# Editing a nanobody against a Cellulosimicrobium DUF6318 protein

How can a binder cover greasy side chains while accommodating the charges around them? This site on a DUF6318 domain-containing protein from Cellulosimicrobium poses that problem, with aromatic and aliphatic residues lying among many acidic ones.

Target sequence, possibly one domain of the protein: MERDDAEGAAAAAEYFLELYPYVMATGDTADWEAMSHSQCDTCSDFLEQARTISLRDDVFSGGTVAATVDEPGRYVRDEATGLQPLDLTFEQEPISIVDRDGAEVFSTSMESDTRRVEMGTLDGEWIVVTIGEIPS

Starting nanobody: QVQLVETGGGLVQAGGSLRLSCATSGFTLSKSFAGWYRQAPGKERELVASIDTDGRTYYADSVKGRFTISRDNAKNTISLEMNSLKPDDTAVYYCNILHSSGGFLSNWGQGTQVTVSS

Structure prediction before any mutation:
Amino acid sequence: MERDDAEGAAAAAEYFLELYPYVMATGDTADWEAMSHSQCDTCSDFLEQARTISLRDDVFSGGTVAATVDEPGRYVRDEATGLQPLDLTFEQEPISIVDRDGAEVFSTSMESDTRRVEMGTLDGEWIVVTIGEIPS
Amino acid sequence: QVQLVETGGGLVQAGGSLRLSCATSGFTLSKSFAGWYRQAPGKERELVASIDTDGRTYYADSVKGRFTISRDNAKNTISLEMNSLKPDDTAVYYCNILHSSGGFLSNWGQGTQVTVSS
């Protein structure tokens, strides 16, 4: 029998990161906001980034994210915080941002890394509380 | 490692001026899209001003004409000159890179407190 808490948390975390290019490209931040804890600095960074792109009428392209939590069942809730920690590995395709005059104002190359994501619940739904570096 | 350190805040009378400075390291500032944000108690952090790689600027309506963002790539600094300050400008001010890549890490520093008294 699989662990519903860890499996559900992992799926939510993967979905959240995979939303990134959609949010940046469209400016539709509602789902991102709903899944973001108020103290999640990374969540707030990307929300402000999406708003900046929209305010400037920039065009965001690329940035597709493939996110995976390997073996979610090995992670247990932290008794002190009640949060579900997960180590999430992602691959992200290059990003390009072009302004309204057609000038490229930002770009990246392909990235891959791992993050510690801490998941909580609000009204029965998973939300992202922190995204950070893997603890050493 | 990206680091952003804000200085220059303080207590100032309404109508006064302050100049904030952001010392940057761990990335190439000349290729970065950067901005200043502020957060007042009980409110969400909001973008105040930004500057792109080509030197184009954006300002929030509430500060337009009063604030000026600038960047010195040789010194790795981003500055915010604030004039005609109002009590409503009271907040903690932060600098950040607006287009952090898909690294999914926050670079927010401690910020610098600006308090404008009447």
């Amino acid at each position: 029998m699989e662990r519903d808490d860890a499996e559900g948390a992992a799926a939510a975390a993967e979905y959240f990161l995979e939303l990134y290019p959609y949010v940046m490209a469209t400016g539709d931040t509602a789902d991102w906001e709903a899944m973001s804890h108020s103290q999640c600095d990374t969540c707030s960074d990307f929300l402000e980034q999406a708003r900046t792109i929209s305010l400037r009428d920039d065009v965001f392209s690329g940035g597709t994210v493939a996110a995976t939590v390997d073996e979610p069942g090995r992670y247990v809730r932290d008794e002190a915080t009640g949060l579900q920690p997960l180590d999430l590995t992602f691959e992200q395709e290059p990003i390009s941002i072009v302004d309204r005059d057609g000038a490229e104002v930002f770009s990246t190359s392909m990235e891959s890394d791992t993050r510690r994501v801490e998941m909580g619940t609000l009204d029965g739904e998973w939300i992202v509380v922190t995204i950070g570096e893997i603890p050493s | 490692q990206v680091q952003l350190v804000e200085t220059g805040g303080g207590l100032v009378q309404a109508g006064g001026s302050l100049r904030l400075s952001c010392a940057t390291s761990g990335f190439t500032l000349s290729k970065s899209f950067a901005g200043w944000y502020r957060q007042a108690p009980g409110k969400e952090r909001e973008l105040v001003a930004s500057i792109d790689t080509d030197g184009r600027t954006y300002y929030a309506d509430s500060v337009k004409g009063r604030f000026t963002i600038s960047r010195d790539n040789a010194k790795n600094t981003i500055s915010l000159e604030m004039n005609s300050l109002k009590p409503d400008d009271t907040a903690v001010y932060y600098c950040n890179i607006l287009h952090s890549s898909g690294g999914f890490l926050s670079n927010w520093g401690q910020g610098t407190q600006v308090t404008v008294s009447s």

All structures and outcomes here are computed, with changes in binding reflecting how a prediction rates each variant's interface. Numbering runs sequentially along each chain, without an antibody scheme. Residues belong to the binder unless marked as the target's.

## H99F/F104D

Problem: What happens when CDR3 gains one phenylalanine and trades another for aspartate?

Solution: The pair is predicted to be tolerated, with little net change, and the starting design remains the running best. F99 touches target Q49, I53, I97 and F106, as histidine does. F104 lies against target L17, Y20, F46, V65 and F90, whereas D104 finds no lasting partner. That loss could be masked by a gain at 99.

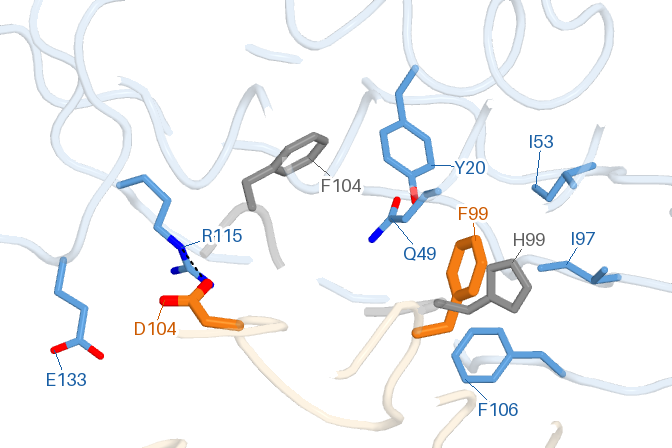
H99F/F104D near target Y20, I53, I97 and F106, with old side chains gray, new ones orange and target residues blue. Here and below, any dashes link polar atoms that lie close in one sampled model; the text follows the consensus of the predictions, so the two can differ.

## G102S/L105F

Problem: How does CDR3 respond to larger residues at 102 and 105?

Solution: Predicted affinity is far lower. In the running best, G102 grazes target E111, and L105 rests on target R115, G132 and E133. The variant cannot be placed reliably, so lost glycine flexibility and crowding by the new ring both remain possible causes.

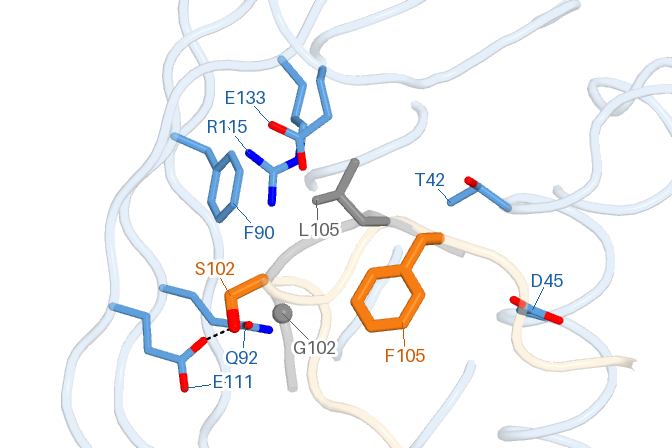
G102S/L105F with target E111, R115 and E133.

## Y58W

Problem: What does a larger aromatic do in CDR2?

Solution: Predicted binding stays about level, and the edit is not kept. W58 retains tyrosine's contact with target L55 and adds target R56. However, D52 loses its salt bridge to that arginine and some framework packing disappears, perhaps cancelling the gain.

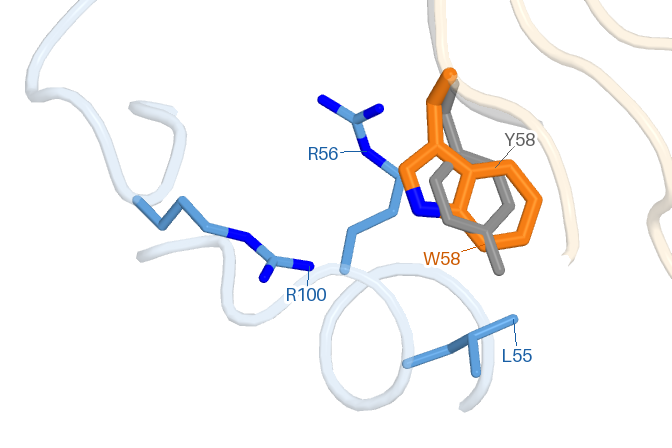
Y58W with target L55 and R56, the old binder laid onto the new pose.

## F104L

Problem: How does leucine compare with phenylalanine at this CDR3 position?

Solution: The variant is predicted to bind worse, and its pose is uncertain. Leucine is hydrophobic too, but probably fills the space among target L17, Y20, F46 and F90 less well than a flat ring.

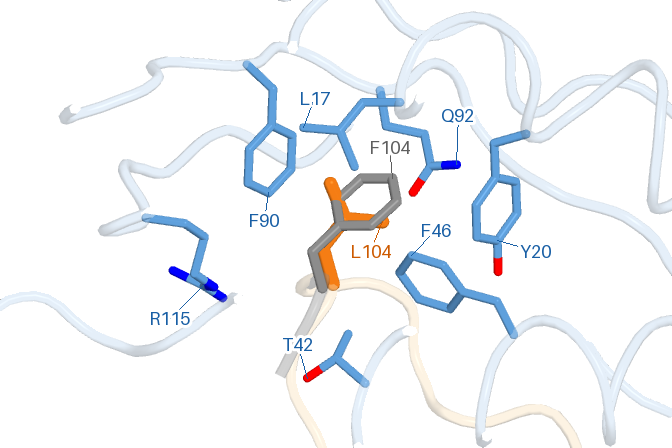
F104L among target L17, Y20, F46 and F90.

## H99F

Problem: What does this CDR3 edit do alone?

Solution: The modelled interface improves, making H99F the running best. Its partners remain target Q49, I53, I97 and F106, but a nonpolar ring probably suits this largely greasy patch better than histidine. In hindsight, F104D appears to cancel this benefit in the first variant.

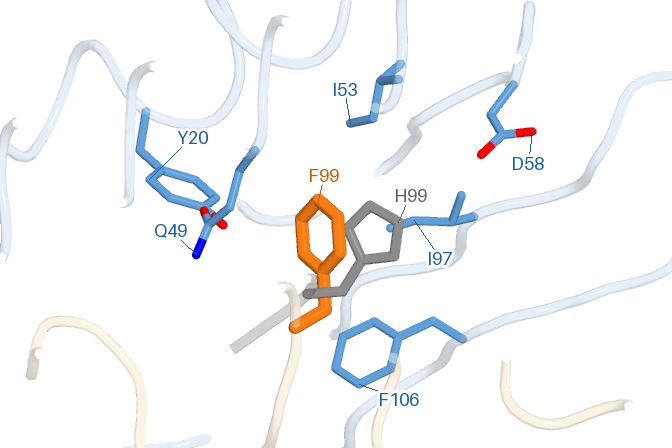
H99F beside target Q49, I53, I97 and F106.

## T53I

Problem: What follows when a CDR2 threonine becomes isoleucine?

Solution: The edit is predicted to be damaging. T53 both touches target V105 and hydrogen-bonds to its backbone. Isoleucine extends the packing to target F106 but loses the bond, suggesting that the hydroxyl is worth more than extra hydrophobic surface.

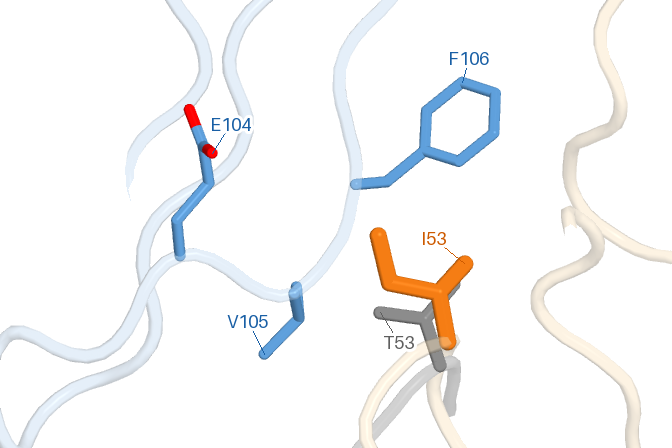
T53I next to target E104, V105 and F106.

## T53L/D54L

Problem: How do adjacent leucines fare in CDR2?

Solution: The modelled interface deteriorates sharply, leaving no dependable pose. The hydroxyl that bonds to target V105 is again removed. D54 only skims target A103, E104 and V105, and its replacement's share of the damage cannot be separated.

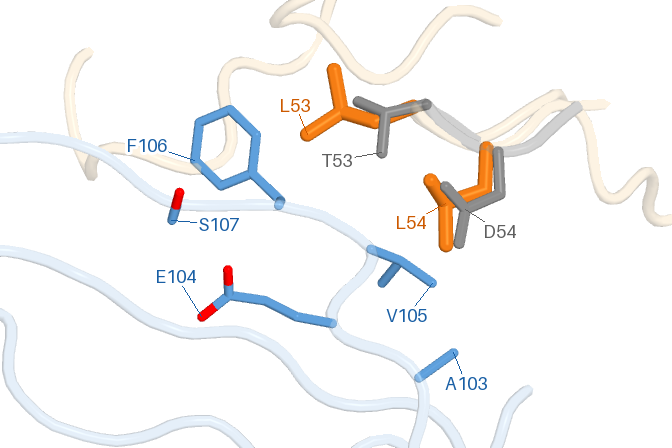
T53L/D54L near target E104, V105 and F106, the variant laid onto the earlier design's pose.

## G102N/S106P

Problem: What do asparagine and proline bring to CDR3?

Solution: This variant is predicted to bind far worse. In the running best, the G102 backbone hydrogen-bonds to target E111 and R115, while S106 bonds to target T42 and D45. The new pose is unresolved, but both edits restrict backbone geometry, and proline has neither a hydroxyl nor an amide hydrogen.

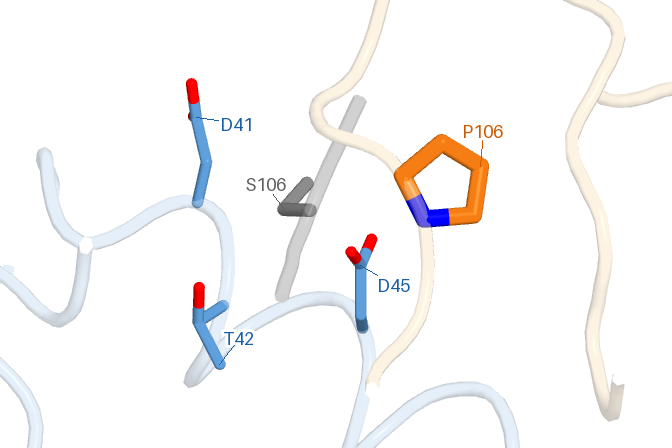
S106P with target D41, T42 and D45.

## F99W/S106R

Problem: What is the effect of tryptophan and arginine in CDR3?

Solution: Predicted affinity is lower, and the binder's placement is unclear. Tryptophan may overfill the space F99 occupies by target I53, I97 and F106. Arginine might seem suited to target D41 and D45, but is much longer than serine. Neither edit can be singled out.

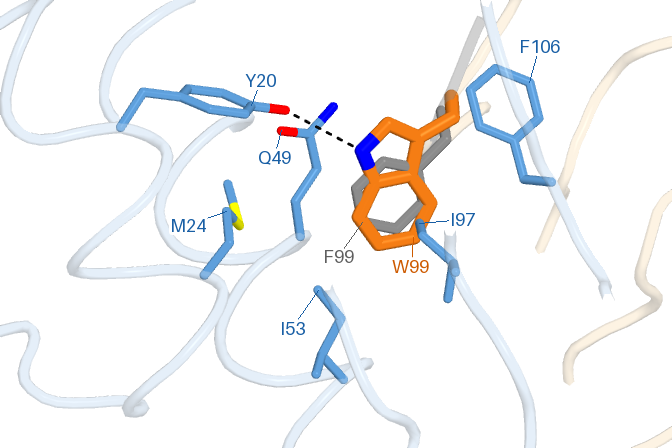
F99W near target Q49, I53, I97 and F106.

## R56K/N107Q

Problem: How do conservative swaps in CDR2 and CDR3 play out?

Solution: Together they are predicted to be damaging. K56 preserves arginine's salt bridges to target D99 and D101, and Q107, like asparagine, only brushes target D45. Elsewhere, S106 lets go of target T42 and F104 of target V65. The edited residues' own contacts do not explain the decline.

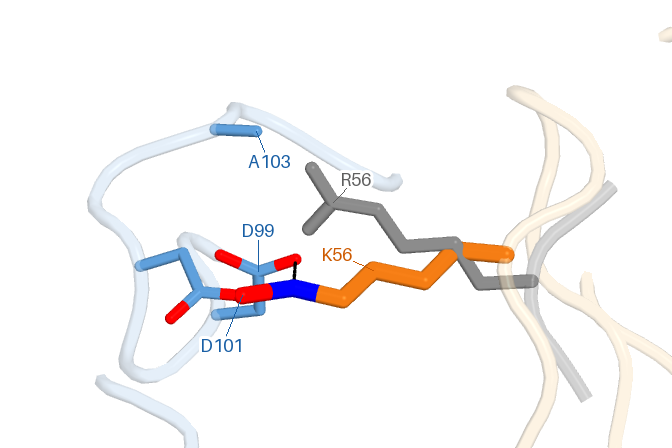
R56K with target D99, D101 and A103.

## G102N

Problem: What does this CDR3 asparagine do without the proline?

Solution: The modelled interface deteriorates, though less than with both edits. Glycine's backbone bonds to target E111 and R115 vanish, and N102 makes no stable contact. G103, F104 and S106 also lose contacts, suggesting that glycine permits a loop shape its neighbours rely on.

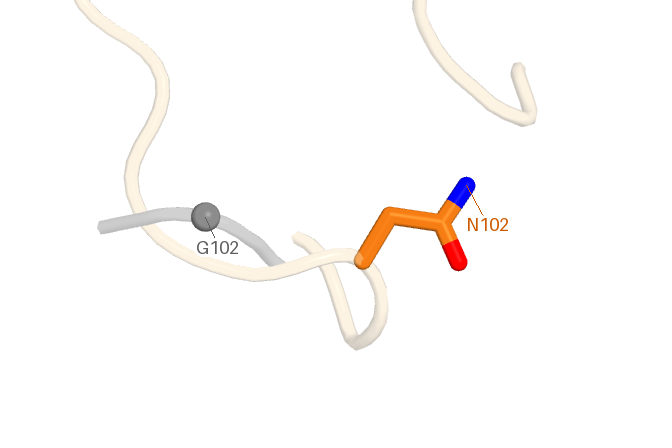
G102N, the old binder laid onto the new pose, with no target residue close enough to draw.

## D54S/S100G

Problem: What comes of smaller residues in CDR2 and CDR3?

Solution: The pair is predicted to be advantageous and joins H99F in the running best. Both positions touch the target only lightly before and after, with S54 near target V105 and G100 near target F106. D52 gains packing against target R56, while G102 loses its backbone bonds. Removing a negative charge near target E104 may help, as may a more flexible CDR3, but neither is isolated.

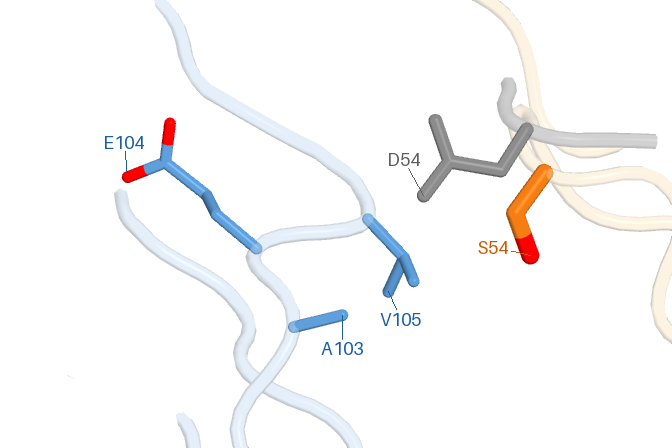
D54S beside target A103, E104 and V105.

## K31W/D52T

Problem: How does a CDR1 tryptophan combine with a CDR2 threonine?

Solution: Predicted affinity is much lower. W31, like lysine, scarcely reaches target F106. T52 keeps aspartate's contact with target V105 and escapes a like-charge encounter with target D99, but gives up the salt bridge to target R56. That trade or the bulky tryptophan could be responsible.

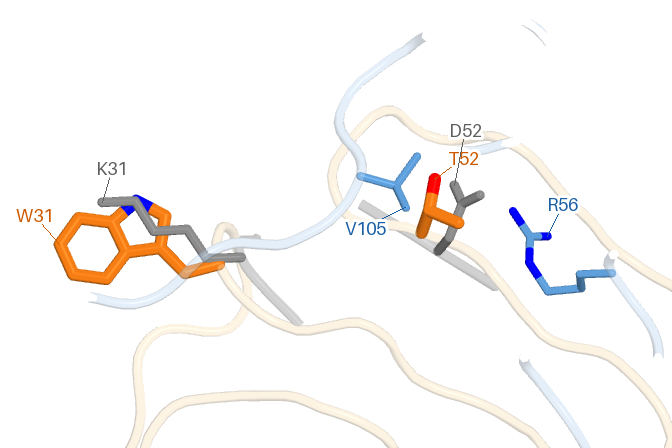
K31W/D52T with target R56 and V105.

## T53V/F99I

Problem: What happens with branched aliphatic residues in CDR2 and CDR3?

Solution: The variant is predicted to bind worse. Valine has threonine's shape and still touches target V105, but loses the hydrogen bond. I99 keeps target I97, exchanging target Q49, I53 and F106 for target T52, R56 and V105. Either the missing hydroxyl or the missing ring could matter.

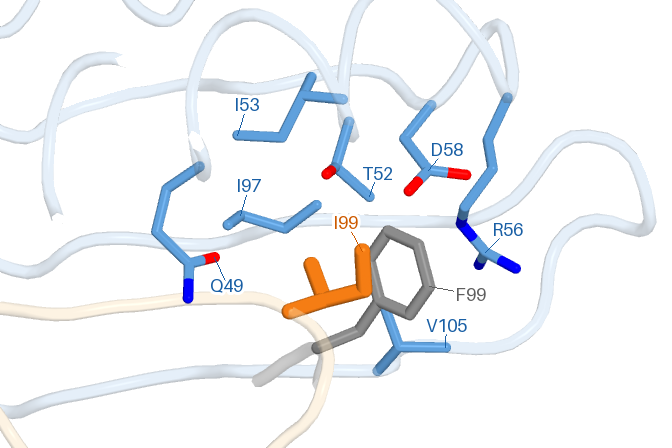
F99I among target T52, I53, R56, I97 and V105, the old binder laid onto the new pose.

## D52T/S106V

Problem: How does the CDR2 threonine fare alongside a CDR3 valine?

Solution: This variant is predicted to bind better and becomes the running best. The pose shifts, and T52, without aspartate's salt bridge, hydrogen-bonds to the backbone of target E104. V106 exchanges serine's bonds to target T42 and D45 for packing on target D45 and Q49. Framework Y37 gains a bond to target T52, while CDR3 loses contacts with target E111 and R115. Since D52T also appears in a much poorer variant, its effect may depend on the accompanying edit.

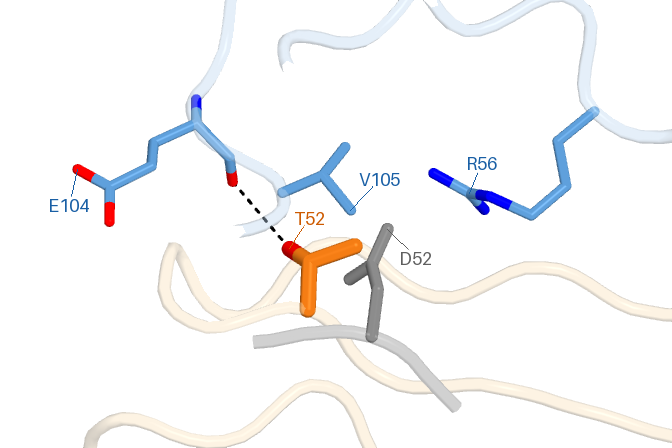
D52T with target R56, E104 and V105.

## What the target wants

The overall best carries D52T/D54S/H99F/S100G/S106V. It is predicted to bind far better than the start, with moderate confidence in its interface.

Final sequence: QVQLVETGGGLVQAGGSLRLSCATSGFTLSKSFAGWYRQAPGKERELVASITTSGRTYYADSVKGRFTISRDNAKNTISLEMNSLKPDDTAVYYCNILFGSGGFLVNWGQGTQVTVSS

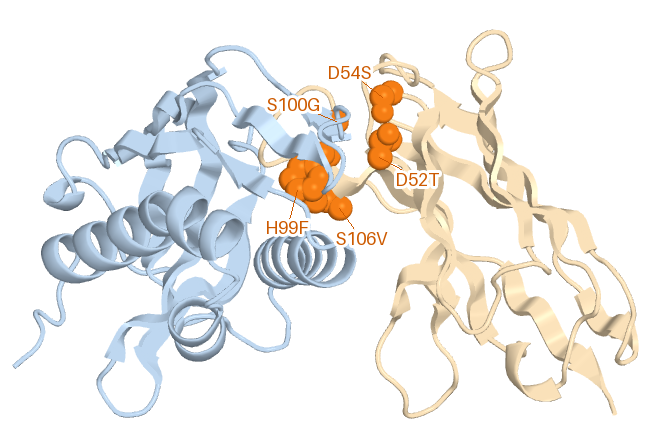
The final complex, with the target pale blue, the binder pale orange and side chains that differ from the start as orange spheres.

The predictions favor two CDR3 phenylalanines: F99 against target I53, I97 and F106, and F104 against target L17, Y20, F46 and F90. In CDR2, they favor small hydroxyl-bearing residues at 52 to 54, especially T53, bonding along the backbone of target E104 and V105. Binder R56 supplies positive charge to target D99 and D101, while V106 and framework W108 meet the helix bearing target D45.

The predictions discourage leucine or aspartate at 104, purely hydrophobic residues at 53, and replacing G102. Support for T52, S54, G100 and V106 comes only from paired edits, so each is best treated as part of a combination.